# Fitting a helical minibinder to YycF

The site on the transcriptional regulatory protein YycF from Paracoccus poses a mixed chemical problem. Hydrophobic side chains on a helix lie beside loops that present carboxylates and exposed backbone. A binder must cover the greasy surface while compensating any polar groups that it separates from water.

Target sequence: MLDILMIEDEPNIAEAVRFILSREGWQVALHGDGLGGIEAIRGAKPRLVILDVMLPHRSGTEILAELRGDHDPSLAATPVLMLTARGQAGLEMPQADAVLAKPFANNDLRAMVRRMLV

Starting binder, 72 residues: GERARRRAIAELAREAEALIRGFQAFLASDSAVDLGSGSVSPFRRPKILSKKAQFRVMIREFKAEFRRVRAL

Predicted structure:
């Protein structure tokens, strides 16, 4: 019954996002590396993945591609919010359901996640 | 009631302050290393700058929310 899995290698950002979203009543788990990211998604089966693009070992775009290619169609369709670096705000992420550029405001994060979770 | 609200405010304040201290420690340490080492790769510098920008936004916004909550 996990609402959100966040894959983010910066622990301070990850804990801050968990703090922001947990106050909305959502259950949030953290995975701190690109390595093991797809396995973490498969194991947790979250309602939403928040996925940083720039991760060590395996990028967020590579994890997203693996997810969309999963043979389980419900898992492959998992809603994904991509977090992008500054300067990439206009970059298209056609496999992602939404994109949020860093630096993002706390309210923009809350609003985006609320919209992506029913 | 009022007692539960005050407890929630105090807990919120403690958690927000802990997050802010973590952000500030990162900002203080990495700035000096990046300037002095000369070994920072081009790929790591933009990631560090992106993290610093995110931390500054979060510090500002947590402080504003923290101030608003305490005023209630």
């Amino acid at each position: 019954m996990l609402d959100i899995l966040m894959i983010e290698d910066e622990p301070n950002i990850a804990e801050a996002v968990r703090f922001i979203l947990s106050r909305e009543g959502w259950q949030v788990a953290l995975h701190g590396d690109g390595l093991g990211g797809i396995e973490a998604i498969r194991g947790a089966k979250p309602r939403l993945v928040i996925l940083d693009v720039m991760l060590p070992h395996r990028s967020g775009t590579e994890i997203l591609a693996e997810l969309r290619g999963d043979h389980d169609p419900s898992l492959a369709a998992t809603p994904v919010l991509m977090l992008t670096a500054r300067g990439q705000a206009g970059l298209e992420m056609p496999q992602a359901d939404a994109v949020l550029a860093k630096p993002f405001a706390n309210n923009d994060l809350r609003a985006m996640v609320r919209r992506m979770l029913v | 009631g009022e007692r539960a609200r005050r407890r929630a405010i105090a807990e919120l304040a403690r958690e927000a302050e802990a997050l802010i201290r973590g952000f500030q420690a990162f900002l203080a340490s990495d700035s000096a290393v990046d300037l002095g080492s000369g070994s920072v790769s081009p790929f790591r510098r933009p990631k560090i700058l992106s993290k610093k920008a995110q931390f500054r936004v979060m510090i500002r916004e947590f402080k504003a929310e923290f101030r608003r909550v305490r005023a209630l």

All structures here were computed, and every statement about binding was inferred from them without any measurement. Each round made its substitutions in the running best binder, whose two helices faced the target.

## Loop edges and the hydrophobic centre

Round 1 made E61Y in helix 2, where Glu61 lay against target Ala105 and Asn106 and hydrogen-bonded to the Asn106 backbone. Predicted binding was reduced, and the starting design stayed. The variant could not be placed reliably, perhaps because a bulky ring could not reproduce the carboxylate's backbone bond.

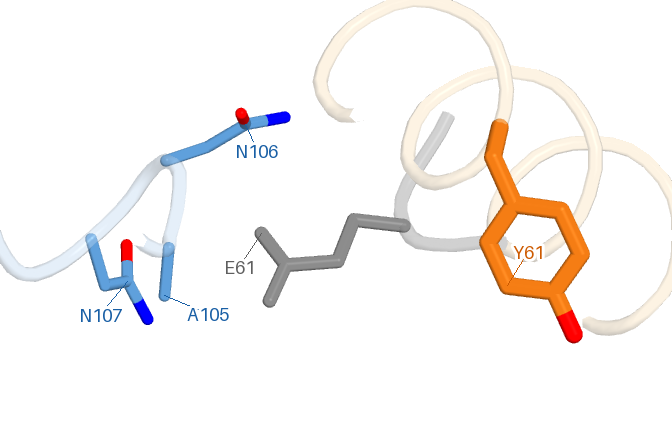
E61Y is overlaid on the earlier pose, with the old side chain gray, the new one orange, and target Ala105, Asn106 and Asn107 blue. Dashes in these pictures mark polar contacts in a single prediction; the text goes by what most predictions agree on, which may be fewer bonds.

Round 2 tried F26A in helix 1, where Phe26 only grazed target Glu10. The modelled interaction became much stronger, making this the running best. Ala26 just brushed target Asn12, and binder Phe23 reached target Ile13, although binder Lys51 lost its salt bridge to target Glu10. Removing a large, little-used ring may have let the helices settle better.

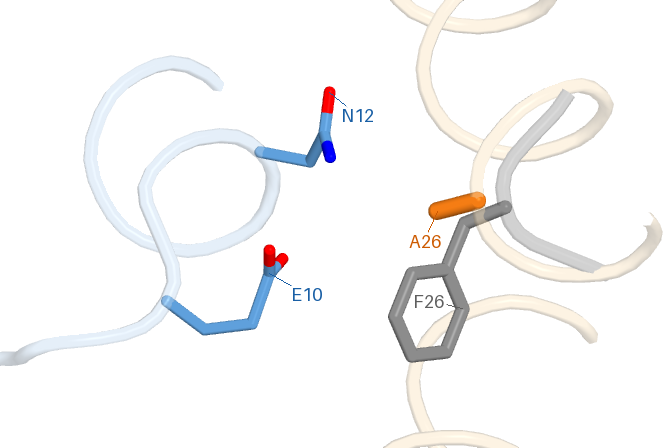
F26A is shown with target Glu10 and Asn12.

Round 3 combined G22Q+K51Y. Gly22 had skimmed target Asn12, and Lys51 had rested on target Glu10. Predicted affinity was far lower, and both were dropped. Gln22 hydrogen-bonded to target Asn12, and Tyr51 to target Glu8 and Asp9, so the new bonds did not explain the loss. Removing a positive charge beside an acidic loop may have been costly, but neither substitution was tested alone.

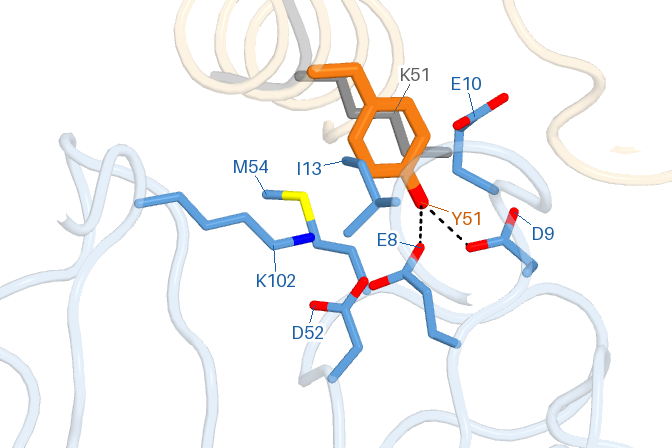
K51Y is shown among target residues including Glu8, Asp9, Glu10 and Ile13.

Round 4 introduced Q54I. Binder Gln54 touched target Ile13, Pro103 and Phe104 and hydrogen-bonded to the Phe104 backbone. The substitution was expected to hurt greatly and was not kept. No dependable binding geometry emerged, plausibly because isoleucine has no polar side-chain group to offer that backbone.

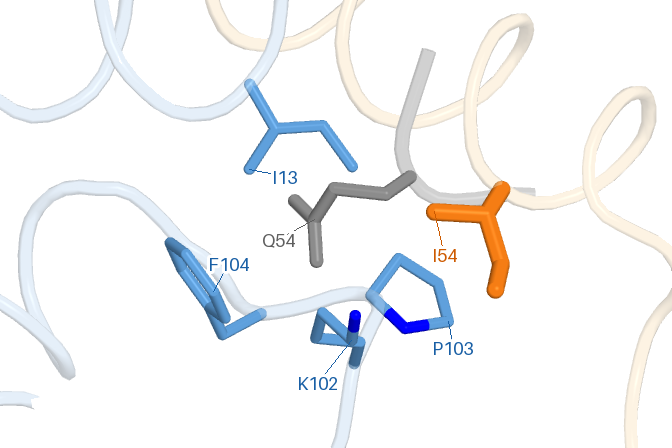
Q54I appears beside target Ile13, Lys102, Pro103 and Phe104.

Round 5 tested M58F in helix 2, where Met58 contacted target Ala16 and Phe104. Predicted binding improved, and the substitution was carried forward. Phe58 kept those partners and added target Ile13 and Ile20, suggesting that a broad, rigid ring filled this hydrophobic patch better than a flexible chain.

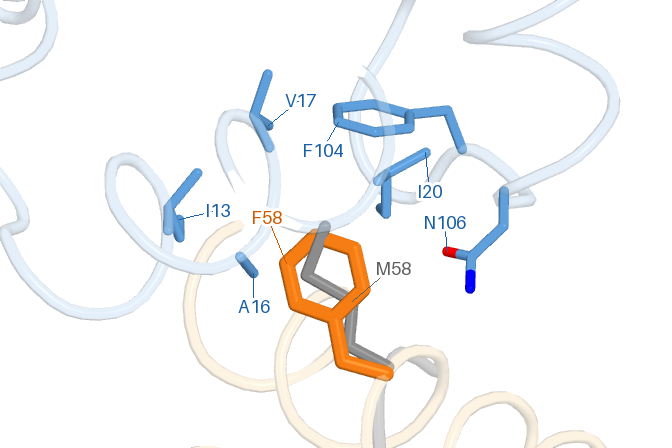
M58F is shown with target residues including Ile13, Ala16, Ile20 and Phe104.

## Along the target helix and its neighbouring loops

Round 6 made F23N in helix 1, replacing a ring that lay on target Asn12 and Ala16. The modelled interaction became much weaker, so Phe23 stayed. The variant had no convincing placement, which suggests that this version of the binder depended on the ring's packing.

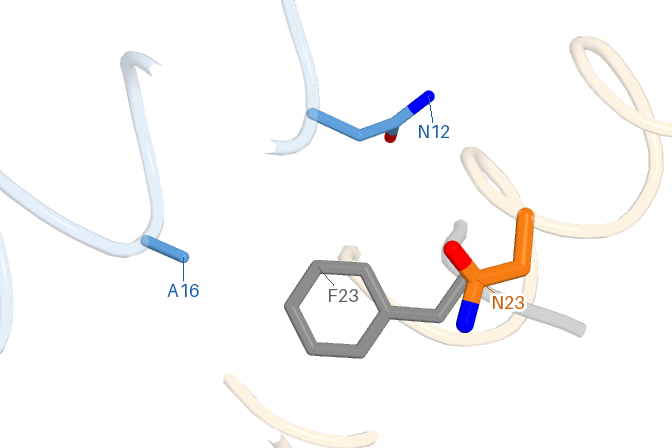
F23N is overlaid on the earlier pose beside target Asn12 and Ala16.

Round 7 tried S29R at a helix 1 serine with no lasting target contact. Predicted binding was essentially unchanged, and the running best stood. Arg29 found no stable partner either, and the return of the salt bridge from binder Lys51 to target Glu10 brought no evident benefit.

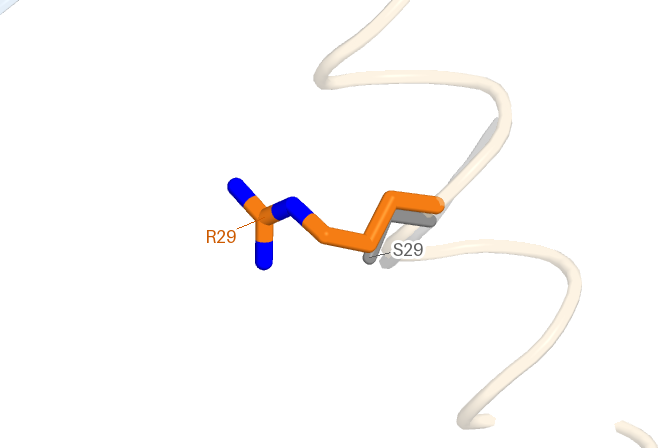
S29R is shown with no target residue near enough to draw.

Round 8 introduced F62W, where binder Phe62 contacted target Ala16, Phe19, Ile20 and Asn106. Predicted affinity fell sharply, and the substitution was discarded. The complex could not be modelled with confidence; the larger indole probably exceeded the available space.

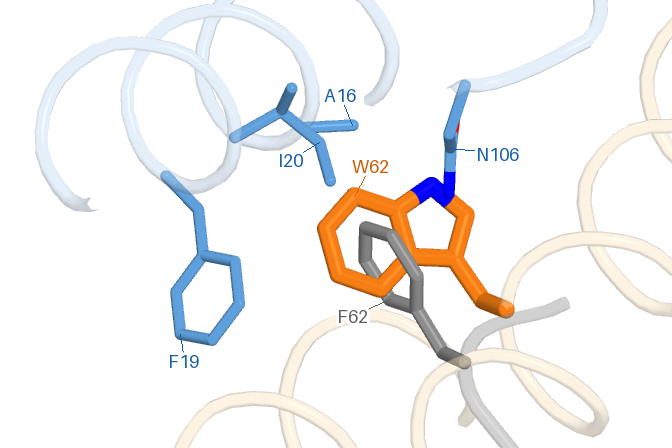
F62W appears with target Ala16, Phe19, Ile20 and Asn106.

Round 9 tested E61N. Binder Glu61 now hydrogen-bonded to both the backbone and side chain of target Asn106. Predicted binding was greatly reduced, and Glu61 remained. As with tyrosine, no reliable pose resulted. Together, these variants suggest that glutamate's particular reach and charge mattered more than polarity alone.

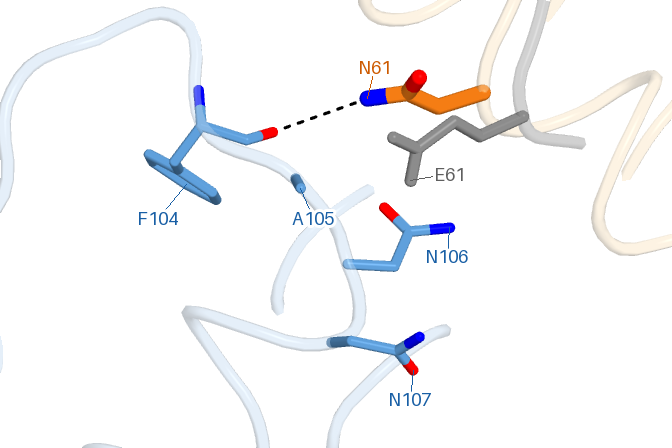
E61N is shown beside target Phe104, Ala105, Asn106 and Asn107.

Round 10 paired S50V+Q54V. Ser50 touched target Ala85 and bonded to the backbone of target Arg86, while Gln54 held the backbone of target Phe104. The pair was expected to hurt badly, and neither was kept. Both valines packed against the target, including Lys102, but the backbone bonds vanished. This agreed with Q54I in suggesting that packing could not replace the glutamine's bond, although S50V may have contributed.

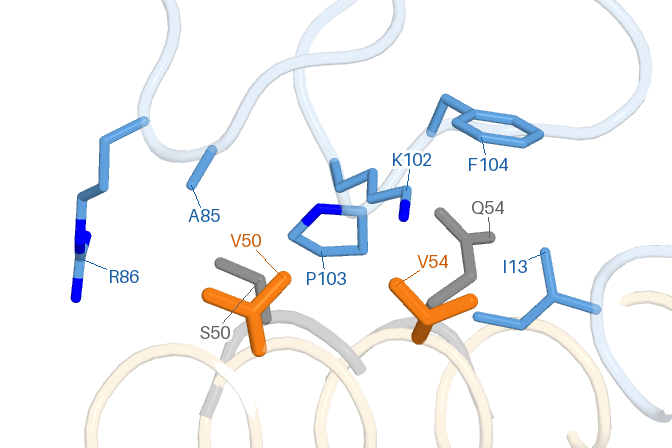
S50V+Q54V is shown with target residues including Ala85, Arg86, Lys102 and Phe104.

## The flanks of the site

Round 11 made P46R in helix 2, where Pro46 only brushed target Ala85 and Arg86. Predicted affinity was higher, giving a new running best. Arg46 lay against target Met54 and Ala85 and bonded to the Arg86 backbone, which binder Ser50 released. Binder Phe43 also reached target Met54, and binder Lys51 regained its salt bridge. Arginine's reach, or relief of proline's backbone constraint, could explain the gain.

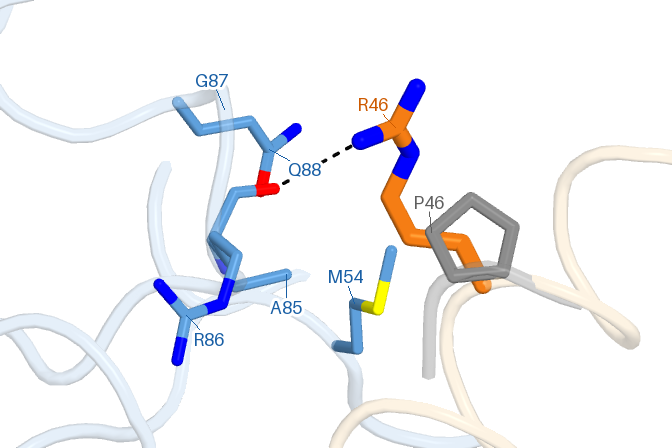
P46R appears with target Met54, Ala85, Arg86, Gly87 and Gln88.

Round 12 tried L12Y, where binder Leu12 rested on target Phe19 and Arg23. The modelled interaction was about as strong as before, so leucine stayed. Tyr12 touched the same residues, suggesting that this position tolerated a ring without profiting from it.

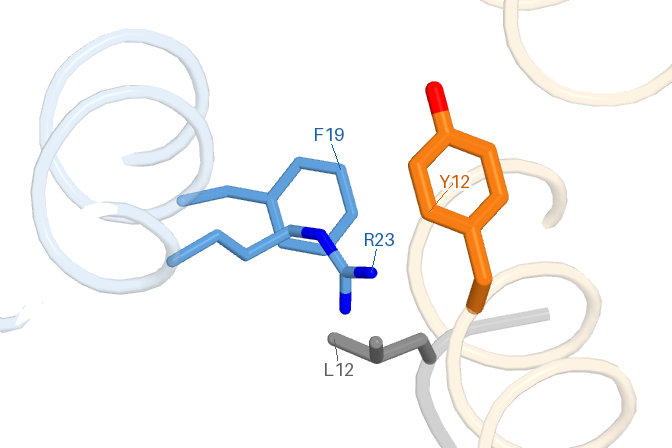
L12Y is shown against target Phe19 and Arg23.

Round 13 returned to F23N, with binder Phe23 still on target Asn12 and Ala16. Predicted binding improved, and Asn23 joined the running best. It hydrogen-bonded to the backbone of target Asn12, against which binder Ala26 now packed. Only P46R distinguished this background from that of round 6. Its added contacts may have held the binder in place well enough for a hydrogen bond to replace the ring's packing.

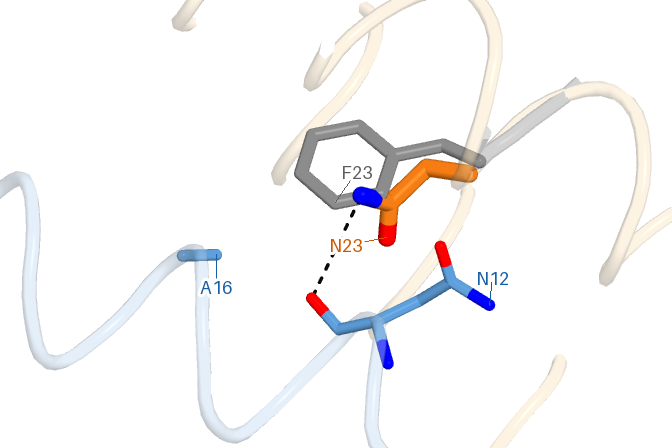
F23N is shown with target Asn12 and Ala16.

## The acidic loop and the target's helical face

Round 14 retested S29R, with binder Ser29 still lacking a consistent partner. Predicted affinity stayed about level, and serine was retained. Arg29 formed a salt bridge with target Glu10, but binder Asp30 also came near that carboxylate. The repulsion may have offset the attraction.

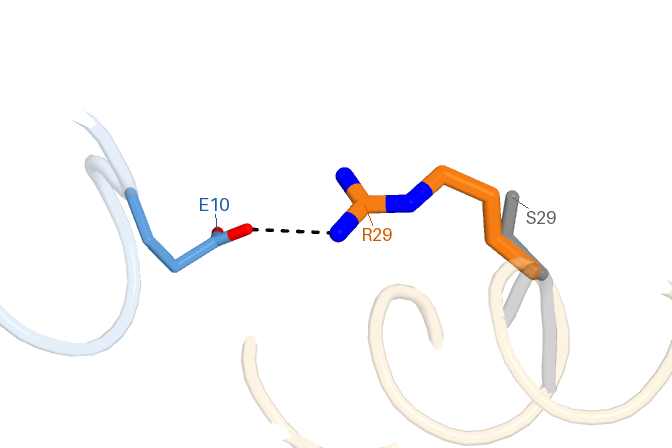
S29R appears beside target Glu10.

Round 15 introduced L19N, where binder Leu19 covered target Glu15, Ala16 and Phe19. Predicted binding dropped steeply, and the substitution was rejected. The variant could not be positioned with confidence, probably because a polar amide was a poor replacement for leucine over this largely nonpolar surface.

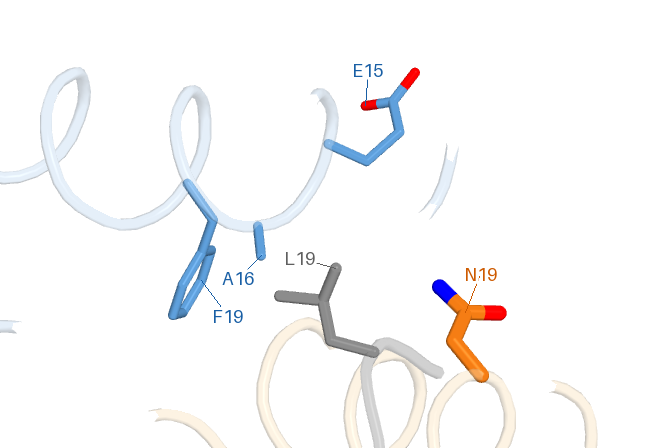
L19N is overlaid on the earlier pose with target Glu15, Ala16 and Phe19.

Round 16 combined A16L+F66L. Binder Ala16 scarcely reached target Phe19, and binder Phe66 had no persistent target contact. The modelled interaction grew stronger, and both were carried forward. Leu16 packed against target Phe19, while Leu66 remained unengaged. Better coverage of that ring is a plausible reason, but the two contributions were not separated.

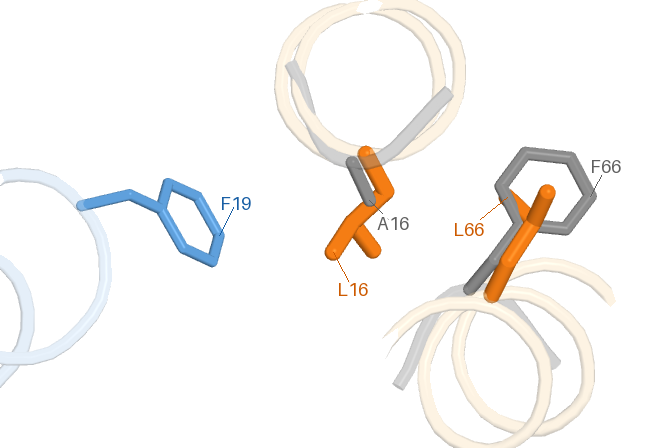
A16L+F66L is shown with target Phe19.

Round 17 tested F55Y, where binder Phe55 lay on target Glu10 and Ile13. Predicted binding was roughly unchanged, and Phe55 stayed. Tyr55 kept the packing and hydrogen-bonded to target Glu10, while binder Lys51 lost its salt bridge there. One polar interaction appears to have been traded for another.

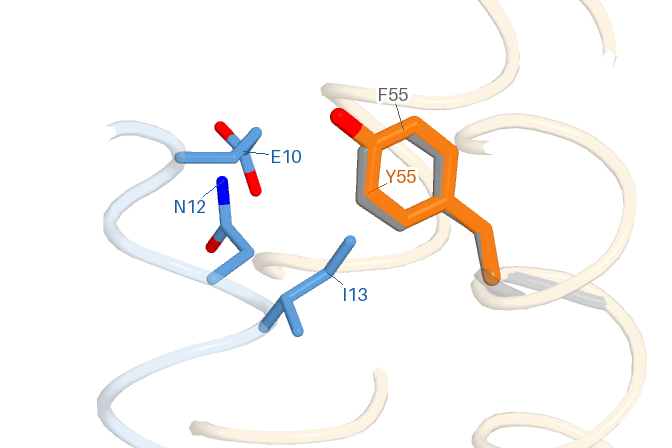
F55Y appears with target Glu10, Asn12 and Ile13.

## The whole interface

The best design overall carried F26A+M58F+P46R+F23N+A16L+F66L. Its predicted binding was far better than that of the start, and its interface was modelled with confidence.

Final sequence: GERARRRAIAELARELEALIRGNQAALASDSAVDLGSGSVSPFRRRKILSKKAQFRVFIREFKAELRRVRAL

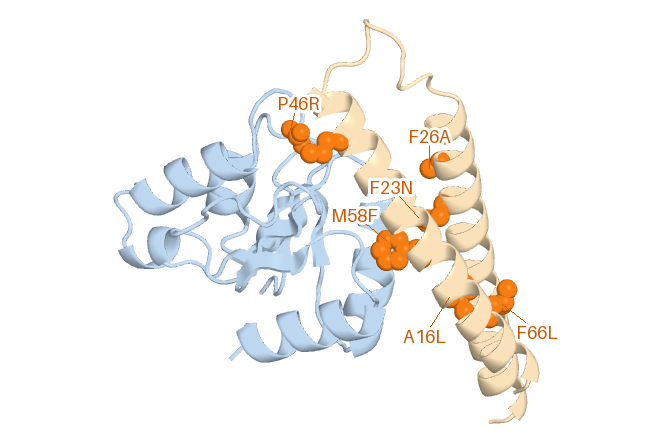
The final complex shows the target in pale blue and the binder in pale orange, with side chains that differ from the start as orange spheres.

The predictions favor a hydrophobic centre of well-fitted side chains. Binder Phe58 and Phe62 covered target Ala16 and Ile20, while leucines at binder positions 12, 16 and 19 surrounded target Phe19. Tyrosine was tolerated at binder positions 12 and 55 without gain.

Around that centre, the predictions favor long polar side chains: binder Gln54 for the backbone of target Phe104, Glu61 for target Asn106, and Arg46 beside target Ala85. Binder Lys47, which was never varied, paired with target Asp9 and Asp52, and binder Lys51 with target Glu10. Alanine was preferred to phenylalanine at binder position 26, and asparagine at 23 was favored only once Arg46 was present.

The models argue against tryptophan at binder position 62, asparagine at 19, branched hydrophobic residues at 54, and tyrosine or asparagine at 61. They also give little reason to add a hydrogen bond or salt bridge that displaces an existing one or draws like charges together.